User: What surface of the target does the binder cover?

Expert: The target is a Pseudomonas tetratricopeptide repeat protein, or possibly one domain of it, and the binder is a nanobody. The site spans several helices and their connecting loops, mixing hydrophobic and charged side chains. Every structure and outcome here comes from a model's prediction rather than an experiment.

User: These are the sequences, each numbered sequentially rather than by an antibody scheme.

Target: MTTKLKIARNHLEHGRLSSALKILKPLSEAGNAEAMFLHSTFSIAKTENDEEFDSRRLTLLKKSADLGFPEAIYELAVCYDTGDLVDQDQEHAAKLFEKACIGGFPHAEFMHGLNLYYGYHGITRDENAGLKLIRRAQEAGVPEAHEFLEKIS

Starting nanobody: QVQLQESGGGLVQAGDSLRLSCAASGRPISRYAMGWFRQAPGKEREFVAASNGDNNYADSVKGRFTISRNNAKNTVYLQMNSLKPEDTAVYYCVAAHRTIFGYVSSEESYLYWGQGTQVTVSS

Folding the sequences together gives this model.
């Protein structure tokens, strides 16, 4: 299972979309949350139009997020934060960033950390908890976390 | 849907420079990885350059060609310097969704293709 997903990611990184789909489609149909997420990230030419892709992407992101896959929860949060694929709802986005943060996704640690630091979008301000998360995100290699910590030092 | 229209092709001499433009309509190019492919007579299409966060180039054009974009004008450019006769080809503007992973040199990544513009480099 994990080896197949690593191979599929390698195919995606090299633009071998048909090869990735051969691995991802049966796994996604069998309920694998990471496979659903990975399939949500691409479309193969001449197989669907933009509207069909947008609909499938949102469906797969929601299913993957409902199964608890943190990267999908994070990407769905970004959709709500920006109004991409869904109507904008930054308070709902903040709750999803927190959920993805609990699931250990580093960019979500940064986003939730910022919301805590400033008290944004319905999150009760807790500056010390926010900084702790932002430092974790920096340690995990999130460039924006490094930049933020440099700015406030 | 995105429609792509190339311009700026023509006949030039070896060593000359040429700038291709690709005007996009229908959707903002900020949603897409944008790129260029070319097809020389009797040859298969080949990757030239792509802009998808970072810029990527085929080895044969590195250091000579530069891809750029202006999201406000919804336009992608290919600046081609130090042109050689082997650069003679039809050049195609291409677009893929920005949500794809990895390197975007694969033809099957690209959903939308322009009609092409001819570049001819004489010796």
């Amino acid at each position: 299972m994990t080896t197949k997903l690593k191979i599929a990611r390698n195919h995606l990184e090299h633009g071998r979309l048909s090869s990735a789909l051969k691995i991802l489609k049966p796994l996604s149909e069998a309920g694998n949350a990471e496979a659903m997420f990975l399939h949500s990230t691409f479309s193969i030419a001449k197989t669907e139009n933009d509207e069909e892709f947008d609909s499938r992407r949102l469906t797969l992101l929601k299913k993957s997020a409902d199964l608890g896959f943190p990267e999908a929860i994070y990407e769905l949060a970004v959709c709500y934060d920006t109004g991409d694929l869904v109507d904008q709802d930054q308070e709902h986005a903040a709750k999803l960033f927190e959920k993805a943060c609990i699931g250990g996704f580093p960019h979500a640690e940064f986003m939730h950390g910022l919301n805590l630091y400033y008290g944004y979008h319905g999150i009760t301000r807790d500056e010390n908890a926010g900084l702790k998360l932002i430092r974790r995100a920096q340690e995990a290699g999130v460039p924006e976390a490094h930049e933020f910590l440099e700015k406030i030092s | 849907q995105v429609q792509l229209q190339e311009s700026g092709g023509g006949l030039v001499q070896a060593g000359d420079s040429l700038r291709l433009s690709c005007a996009a309509s229908g959707r903002p190019i900020s949603r897409y990885a944008m790129g260029w492919f070319r097809q020389a007579p009797g040859k298969e299409r080949e990757f030239v350059a792509a802009s998808n966060g970072d810029n990527n180039y085929a080895d044969s054009v590195k250091g000579r060609f530069t891809i750029s974009r202006n999201n406000a004008k919804n336009t992608v450019y290919l600046q081609m310097n130090s042109l050689k006769p082997e650069d003679t080809a039809v050049y195609y503007c291409v677009a893929a969704h920005r949500t794809i992973f990895g390197y975007v040199s694969s033809e099957e990544s690209y959903l939308y293709w322009g009609q092409g513009t001819q570049v001819t480099v004489s010796s």

The first swap is leucine 111 to glycine in CDR3. The starting design has no reliable pose, so the leucine's contacts are unknown. What happens?

Expert: The swap is predicted to stabilize the complex and is kept. A pose emerges with Gly111 grazing the target's Ala45, perhaps because removing bulk lets the loop approach.

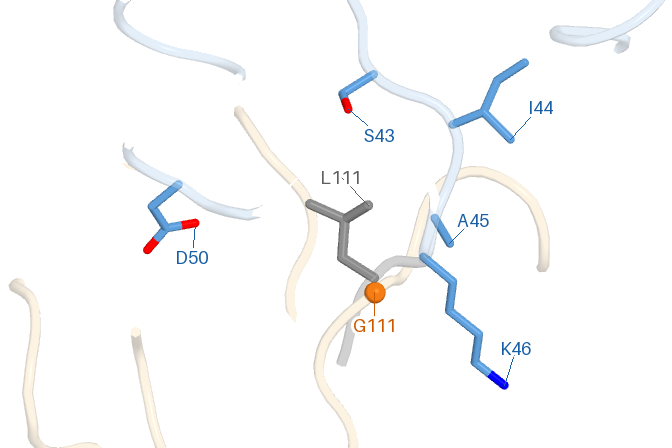
Leucine 111 to glycine near target Ala45, with the old side chain gray, the new one orange and target residues blue. Only one of the repeated predictions is pictured each time, with dashes for its possible hydrogen bonds; the text follows the consensus of the predictions, so the two can differ.

User: What about arginine 31 to asparagine in CDR1? The arginine forms salt bridges with target Asp54 and Asp84.

Expert: The computed result is essentially unchanged, so arginine stays. Asn31 makes no lasting contact and the pose shifts. Binder Arg27 loses its salt bridge to target Asp54, while binder His97 trades a hydrogen bond with target Asp50 for one with Asp54. This rearrangement may offset the losses.

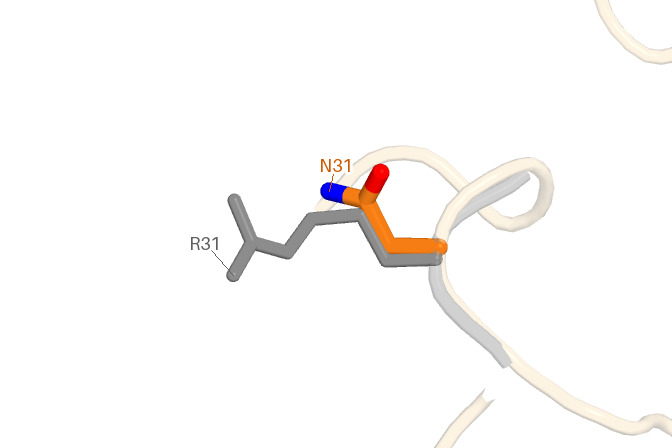
Arginine 31 to asparagine, with the old binder laid onto the new pose.

User: And serine 106 to tyrosine? This CDR3 serine rests against target Gly15 and hydrogen-bonds to its backbone.

Expert: That is computed to be unfavorable and is dropped. No dependable pose remains, possibly because the ring cannot fit so close to the target's backbone.

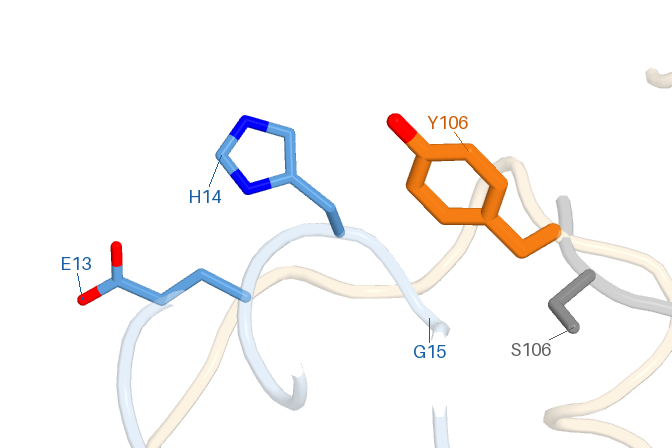
Serine 106 to tyrosine near target Glu13, His14 and Gly15.

User: Next come serine 109 to alanine and glycine 111 to serine. Both CDR3 residues brush target Ala45, and Ser109 also brushes Leu17 and Ser43.

Expert: Together they are predicted to stabilize the complex, giving the best design so far. Ala109 keeps the same light contacts, and Ser111 skims target Ile44, Ala45 and Lys46. These touches do not explain the gain, and neither swap can be credited alone.

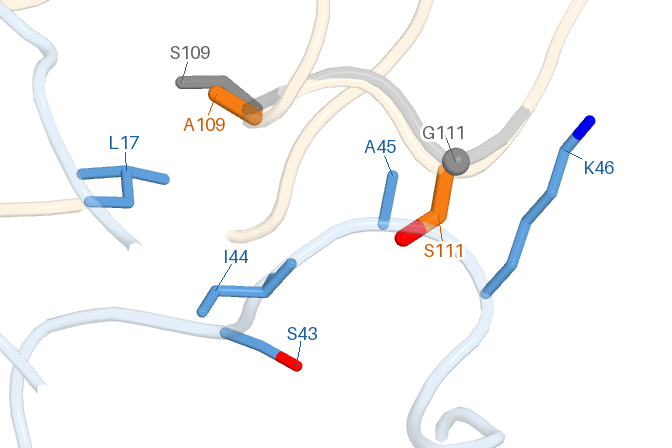
Serine 109 to alanine and glycine 111 to serine near target Leu17 and Ser43 through Lys46.

User: What of phenylalanine 101 to histidine with tyrosine 103 to asparagine, also in CDR3? Phe101 packs against target Leu12, Leu38 and Thr41, and Tyr103 against Leu12, Gly15, Leu17 and Phe42.

Expert: The pair is computed to be strongly favorable, and both are carried forward. His101 has no stable contact, while Asn103 lies against target His14 and forms a backbone-to-backbone hydrogen bond with Glu13. Binder Val2, His97 and Arg98 gain hydrogen bonds to target Asp50, Ser43 and Leu12, respectively, though binder Ser106 leaves Gly15. Shedding the bulky rings may let the loop settle along the target's backbone, but the swaps' separate roles are unknown.

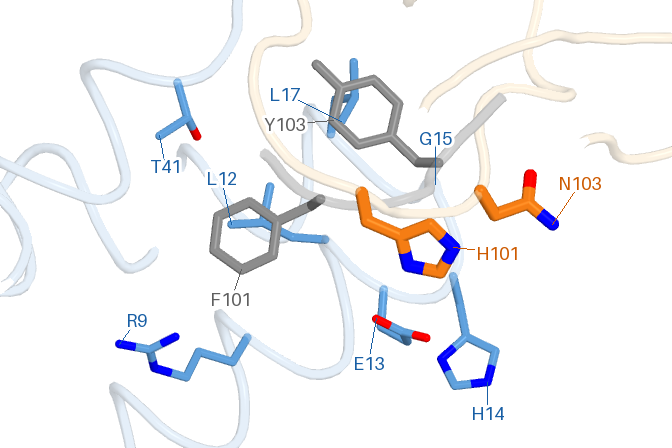
Phenylalanine 101 to histidine and tyrosine 103 to asparagine near target Leu12 through Gly15, Leu17 and Thr41.

User: How does glycine 102 to aspartate fare? The glycine lightly touches target Leu12 and Glu13.

Expert: It is predicted to destabilize the complex, so glycine remains. Asp102 finds no steady partner. Binder Ser106 returns to target Gly15, but the new hydrogen bonds from binder Val2 and Arg98 disappear. The loop may need glycine's flexibility.

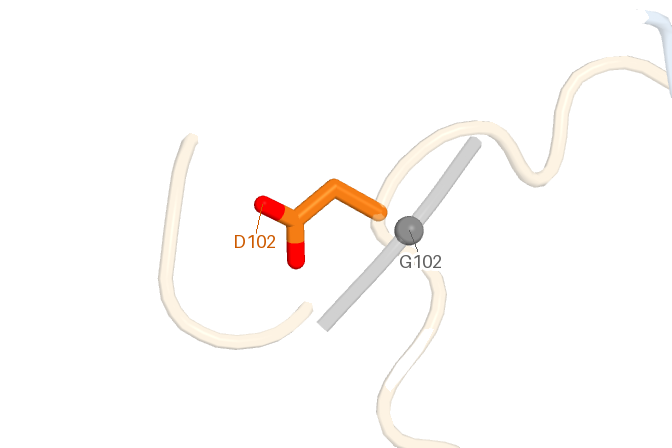
Glycine 102 to aspartate, with the old binder laid onto the new pose.

User: Consider tyrosine 110 to histidine with tyrosine 112 to lysine, in CDR3. Tyr110 grazes target Ala45, while Tyr112 packs against Asp50 and hydrogen-bonds to its side chain and backbone.

Expert: This design is computed to be highly unfavorable and is discarded. It has no trustworthy pose. Lysine's charge might suit an aspartate, but it lacks a ring to pack there. Either swap could be responsible.

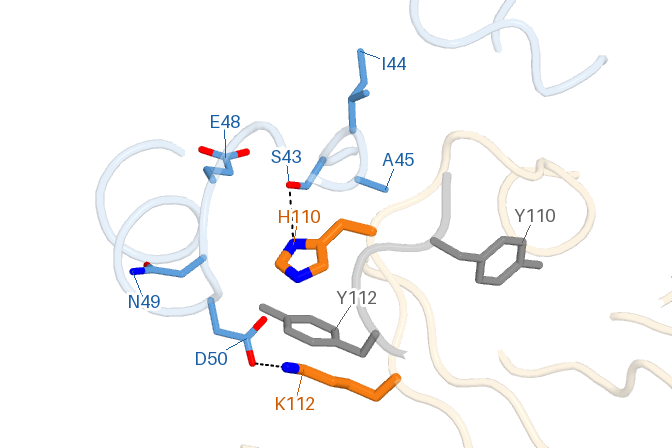
Tyrosine 110 to histidine and tyrosine 112 to lysine near target Ala45 and Asp50.

User: And tyrosine 112 to histidine alone, from those same contacts with target Asp50?

Expert: The prediction is favorable, making this the best design so far. His112 still packs against Asp50 and hydrogen-bonds to it, though the bond to its backbone goes. A smaller polar ring may fit better, but the contacts show no obvious gain.

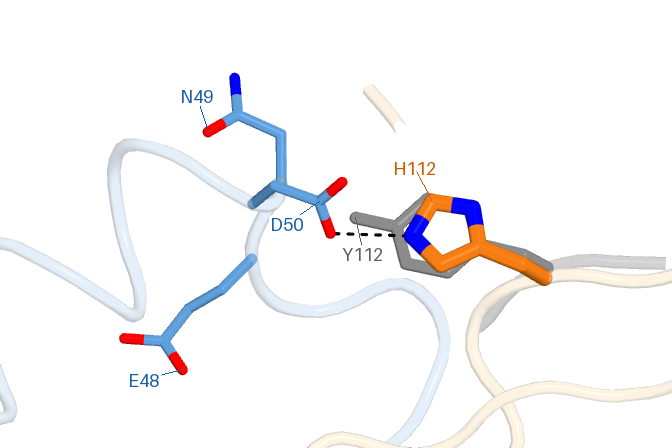
Tyrosine 112 to histidine near target Glu48, Asn49 and Asp50.

User: What about arginine 27 to lysine in CDR1? The arginine lies against target Asp50 and forms salt bridges with it and Asp54.

Expert: A large destabilization is predicted, so arginine is retained. Lys27 only just reaches Asp54, and binder Gln1 and Val2 lose hydrogen bonds to Asp50. Charge alone seems insufficient: arginine's broad guanidinium group can probably span both acids where lysine cannot.

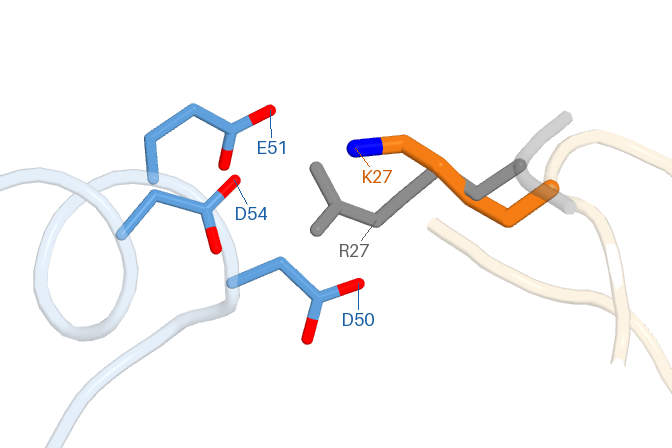
Arginine 27 to lysine near target Asp50, Glu51 and Asp54.

User: Now take arginine 31 to serine with glutamate 108 to tyrosine. Arg31 pairs with target Asp54 and Asp84. Glu108, in CDR3, packs against target Leu17 and hydrogen-bonds to Ser18 and the backbones of Leu17, Ser18 and Ala45.

Expert: The combination is computed to be very unfavorable, with no reliable pose, and is set aside. Replacing Arg31 makes little difference in the earlier design, which casts suspicion on losing Glu108, although that swap is not isolated.

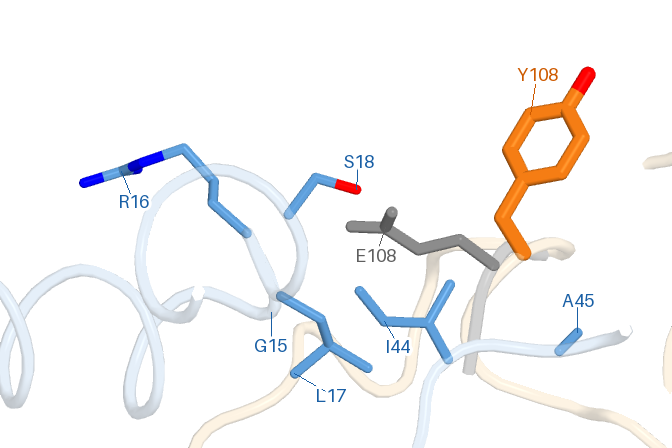
Glutamate 108 to tyrosine near target Leu17, Ser18 and Ala45, with the variant laid onto the earlier pose.

User: And tyrosine 32 to histidine with glutamate 108 to tryptophan? Tyr32, in CDR1, packs against and hydrogen-bonds to target Asp50, while Glu108 holds Leu17, Ser18 and Ala45.

Expert: These are predicted to destabilize the complex severely, and neither is kept. The pose becomes uncertain. Tryptophan cannot mimic a carboxylate's hydrogen bonds and histidine has less reach than tyrosine, so either could contribute.

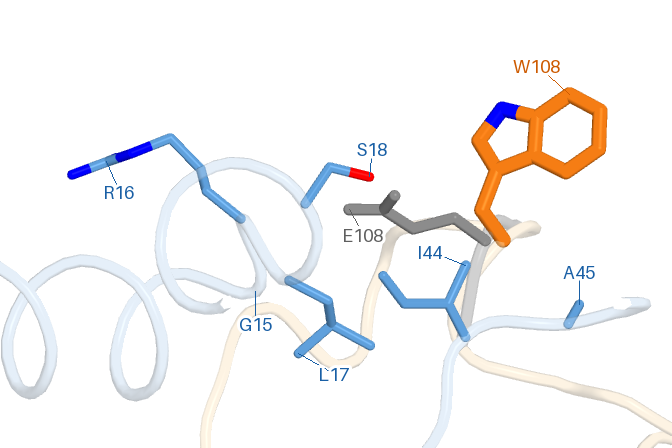
Glutamate 108 to tryptophan near target Leu17, Ser18 and Ala45, with the variant laid onto the earlier pose.

User: What does tyrosine 32 to glycine do by itself, given the ring's contact with target Asp50?

Expert: It too is computed to be strongly unfavorable, leaving no credible pose, so tyrosine stays. Its packing and hydrogen bond likely help anchor the binder.

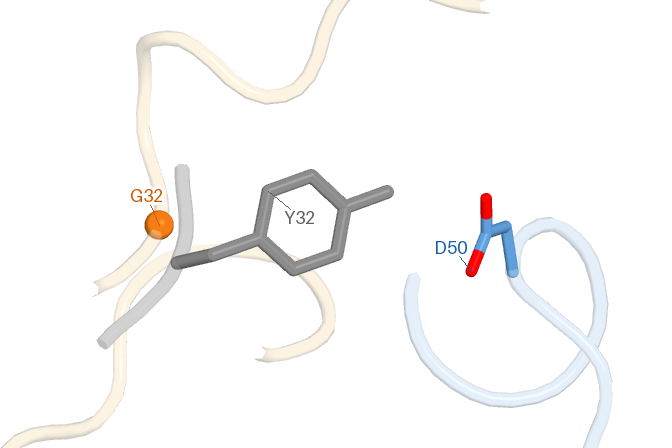
Tyrosine 32 to glycine near target Asp50.

User: How about asparagine 103 to histidine? The asparagine touches target His14 and bonds to Glu13 through the backbone.

Expert: The swap is predicted to be neutral, and asparagine is retained. His103 makes the same contacts, plausibly because a backbone bond needs no particular side chain.

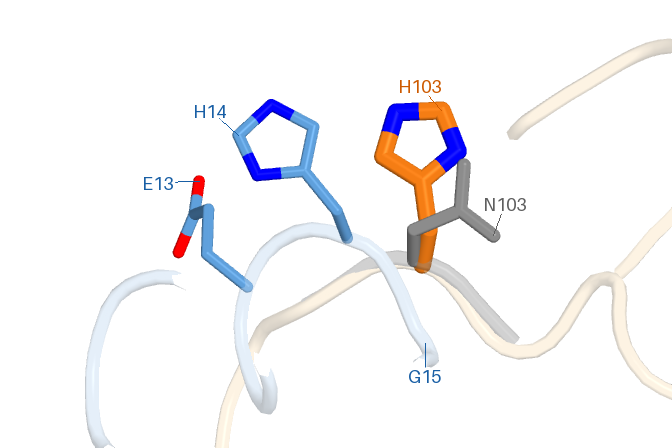
Asparagine 103 to histidine near target Glu13, His14 and Gly15.

User: And serine 111 to alanine, where the serine skims target Ala45 and Lys46?

Expert: Computed stability hardly moves, so serine stays. Ala111 still brushes Ala45, suggesting that the hydroxyl adds little.

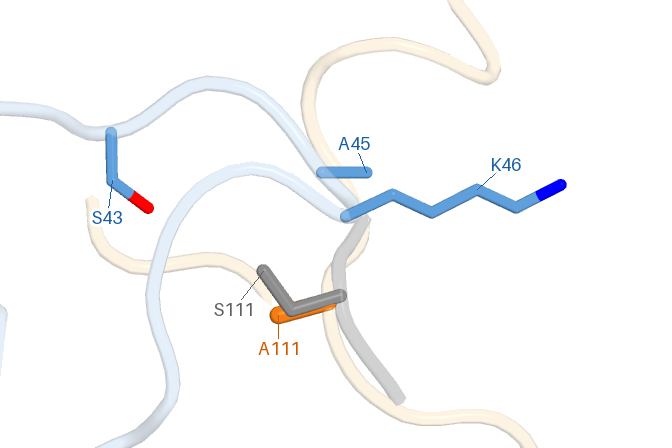
Serine 111 to alanine near target Ser43, Ala45 and Lys46.

User: What about glycine 102 to tyrosine, from its light contact with target Leu12 and Glu13?

Expert: That is predicted to destabilize the complex and is dropped. Tyr102 packs against Leu12, but binder Arg98 loses its hydrogen bond to that residue's backbone. Aspartate costs the same bond, so a side chain here may distort the loop.

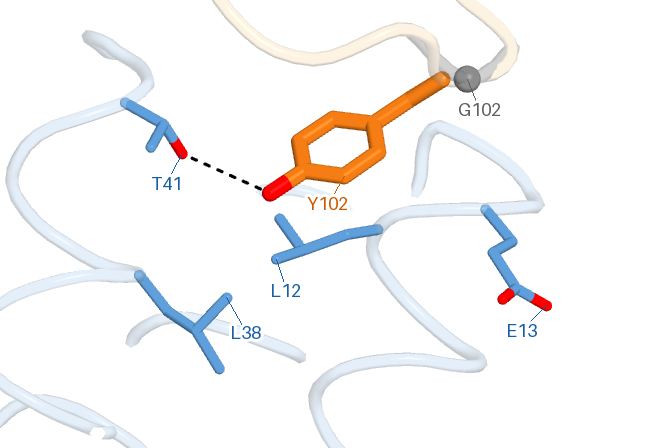
Glycine 102 to tyrosine near target Leu12, Glu13, Leu38 and Thr41.

User: And glutamate 108 to asparagine with serine 111 to tyrosine? Glu108 bonds to target Leu17, Ser18 and Ala45, and Ser111 grazes Ala45 and Lys46.

Expert: The pair is computed to be markedly unfavorable and is not kept. No convincing pose survives. Asparagine may be too short, or tyrosine too bulky.

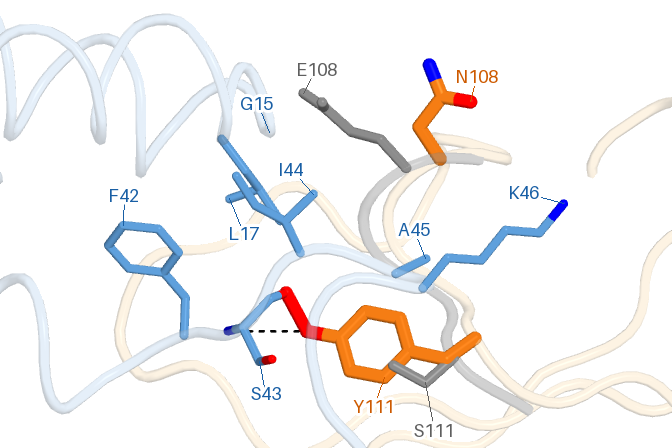
Glutamate 108 to asparagine and serine 111 to tyrosine near target Leu17, Ala45 and Lys46.

User: Which design is best overall?

Expert: The one carrying His101, Asn103, Ala109, Ser111 and His112, all in CDR3. It has a confidently modelled interface and is predicted to be far more favorable than the start.

Final nanobody: QVQLQESGGGLVQAGDSLRLSCAASGRPISRYAMGWFRQAPGKEREFVAASNGDNNYADSVKGRFTISRNNAKNTVYLQMNSLKPEDTAVYYCVAAHRTIHGNVSSEEAYSHWGQGTQVTVSS

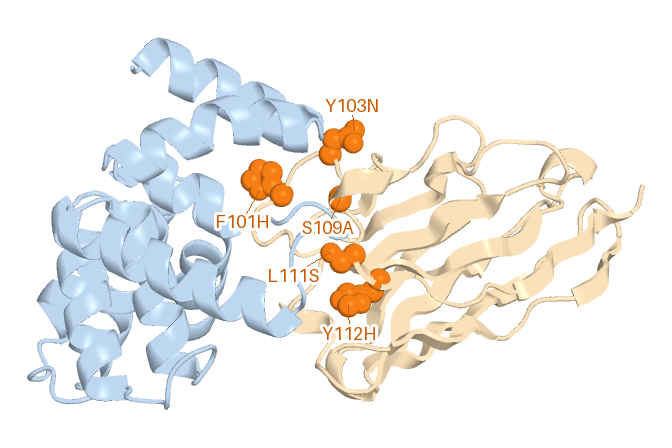
The final complex, with the target pale blue, the binder pale orange and changed side chains as orange spheres.

User: What does this target want from a binder?

Expert: The predictions favor surrounding target Asp50 with hydrogen-bonding partners: the binder's N-terminus, arginine at 27, tyrosine at 32 and histidines at 97 and 112. Binder Arg31 pairs with target Asp54 and Asp84 but appears more replaceable.

They also favor a CDR3 that follows the target's backbone, with binder His97, Arg98, Thr99 and Asn103 bonding to target Ser43, Leu12, Thr41 and Glu13, respectively. Histidine serves equally at 103. Glutamate at 108 seems worth keeping for target Leu17 and Ser18, although it is only ever replaced alongside another swap.

Elsewhere on the binder, the predictions favor glycine at 102 and a small residue at 111. They argue against lysine at 27, stripping the ring from 32, tyrosine at 106, and adding hydrophobic packing at the expense of backbone hydrogen bonds.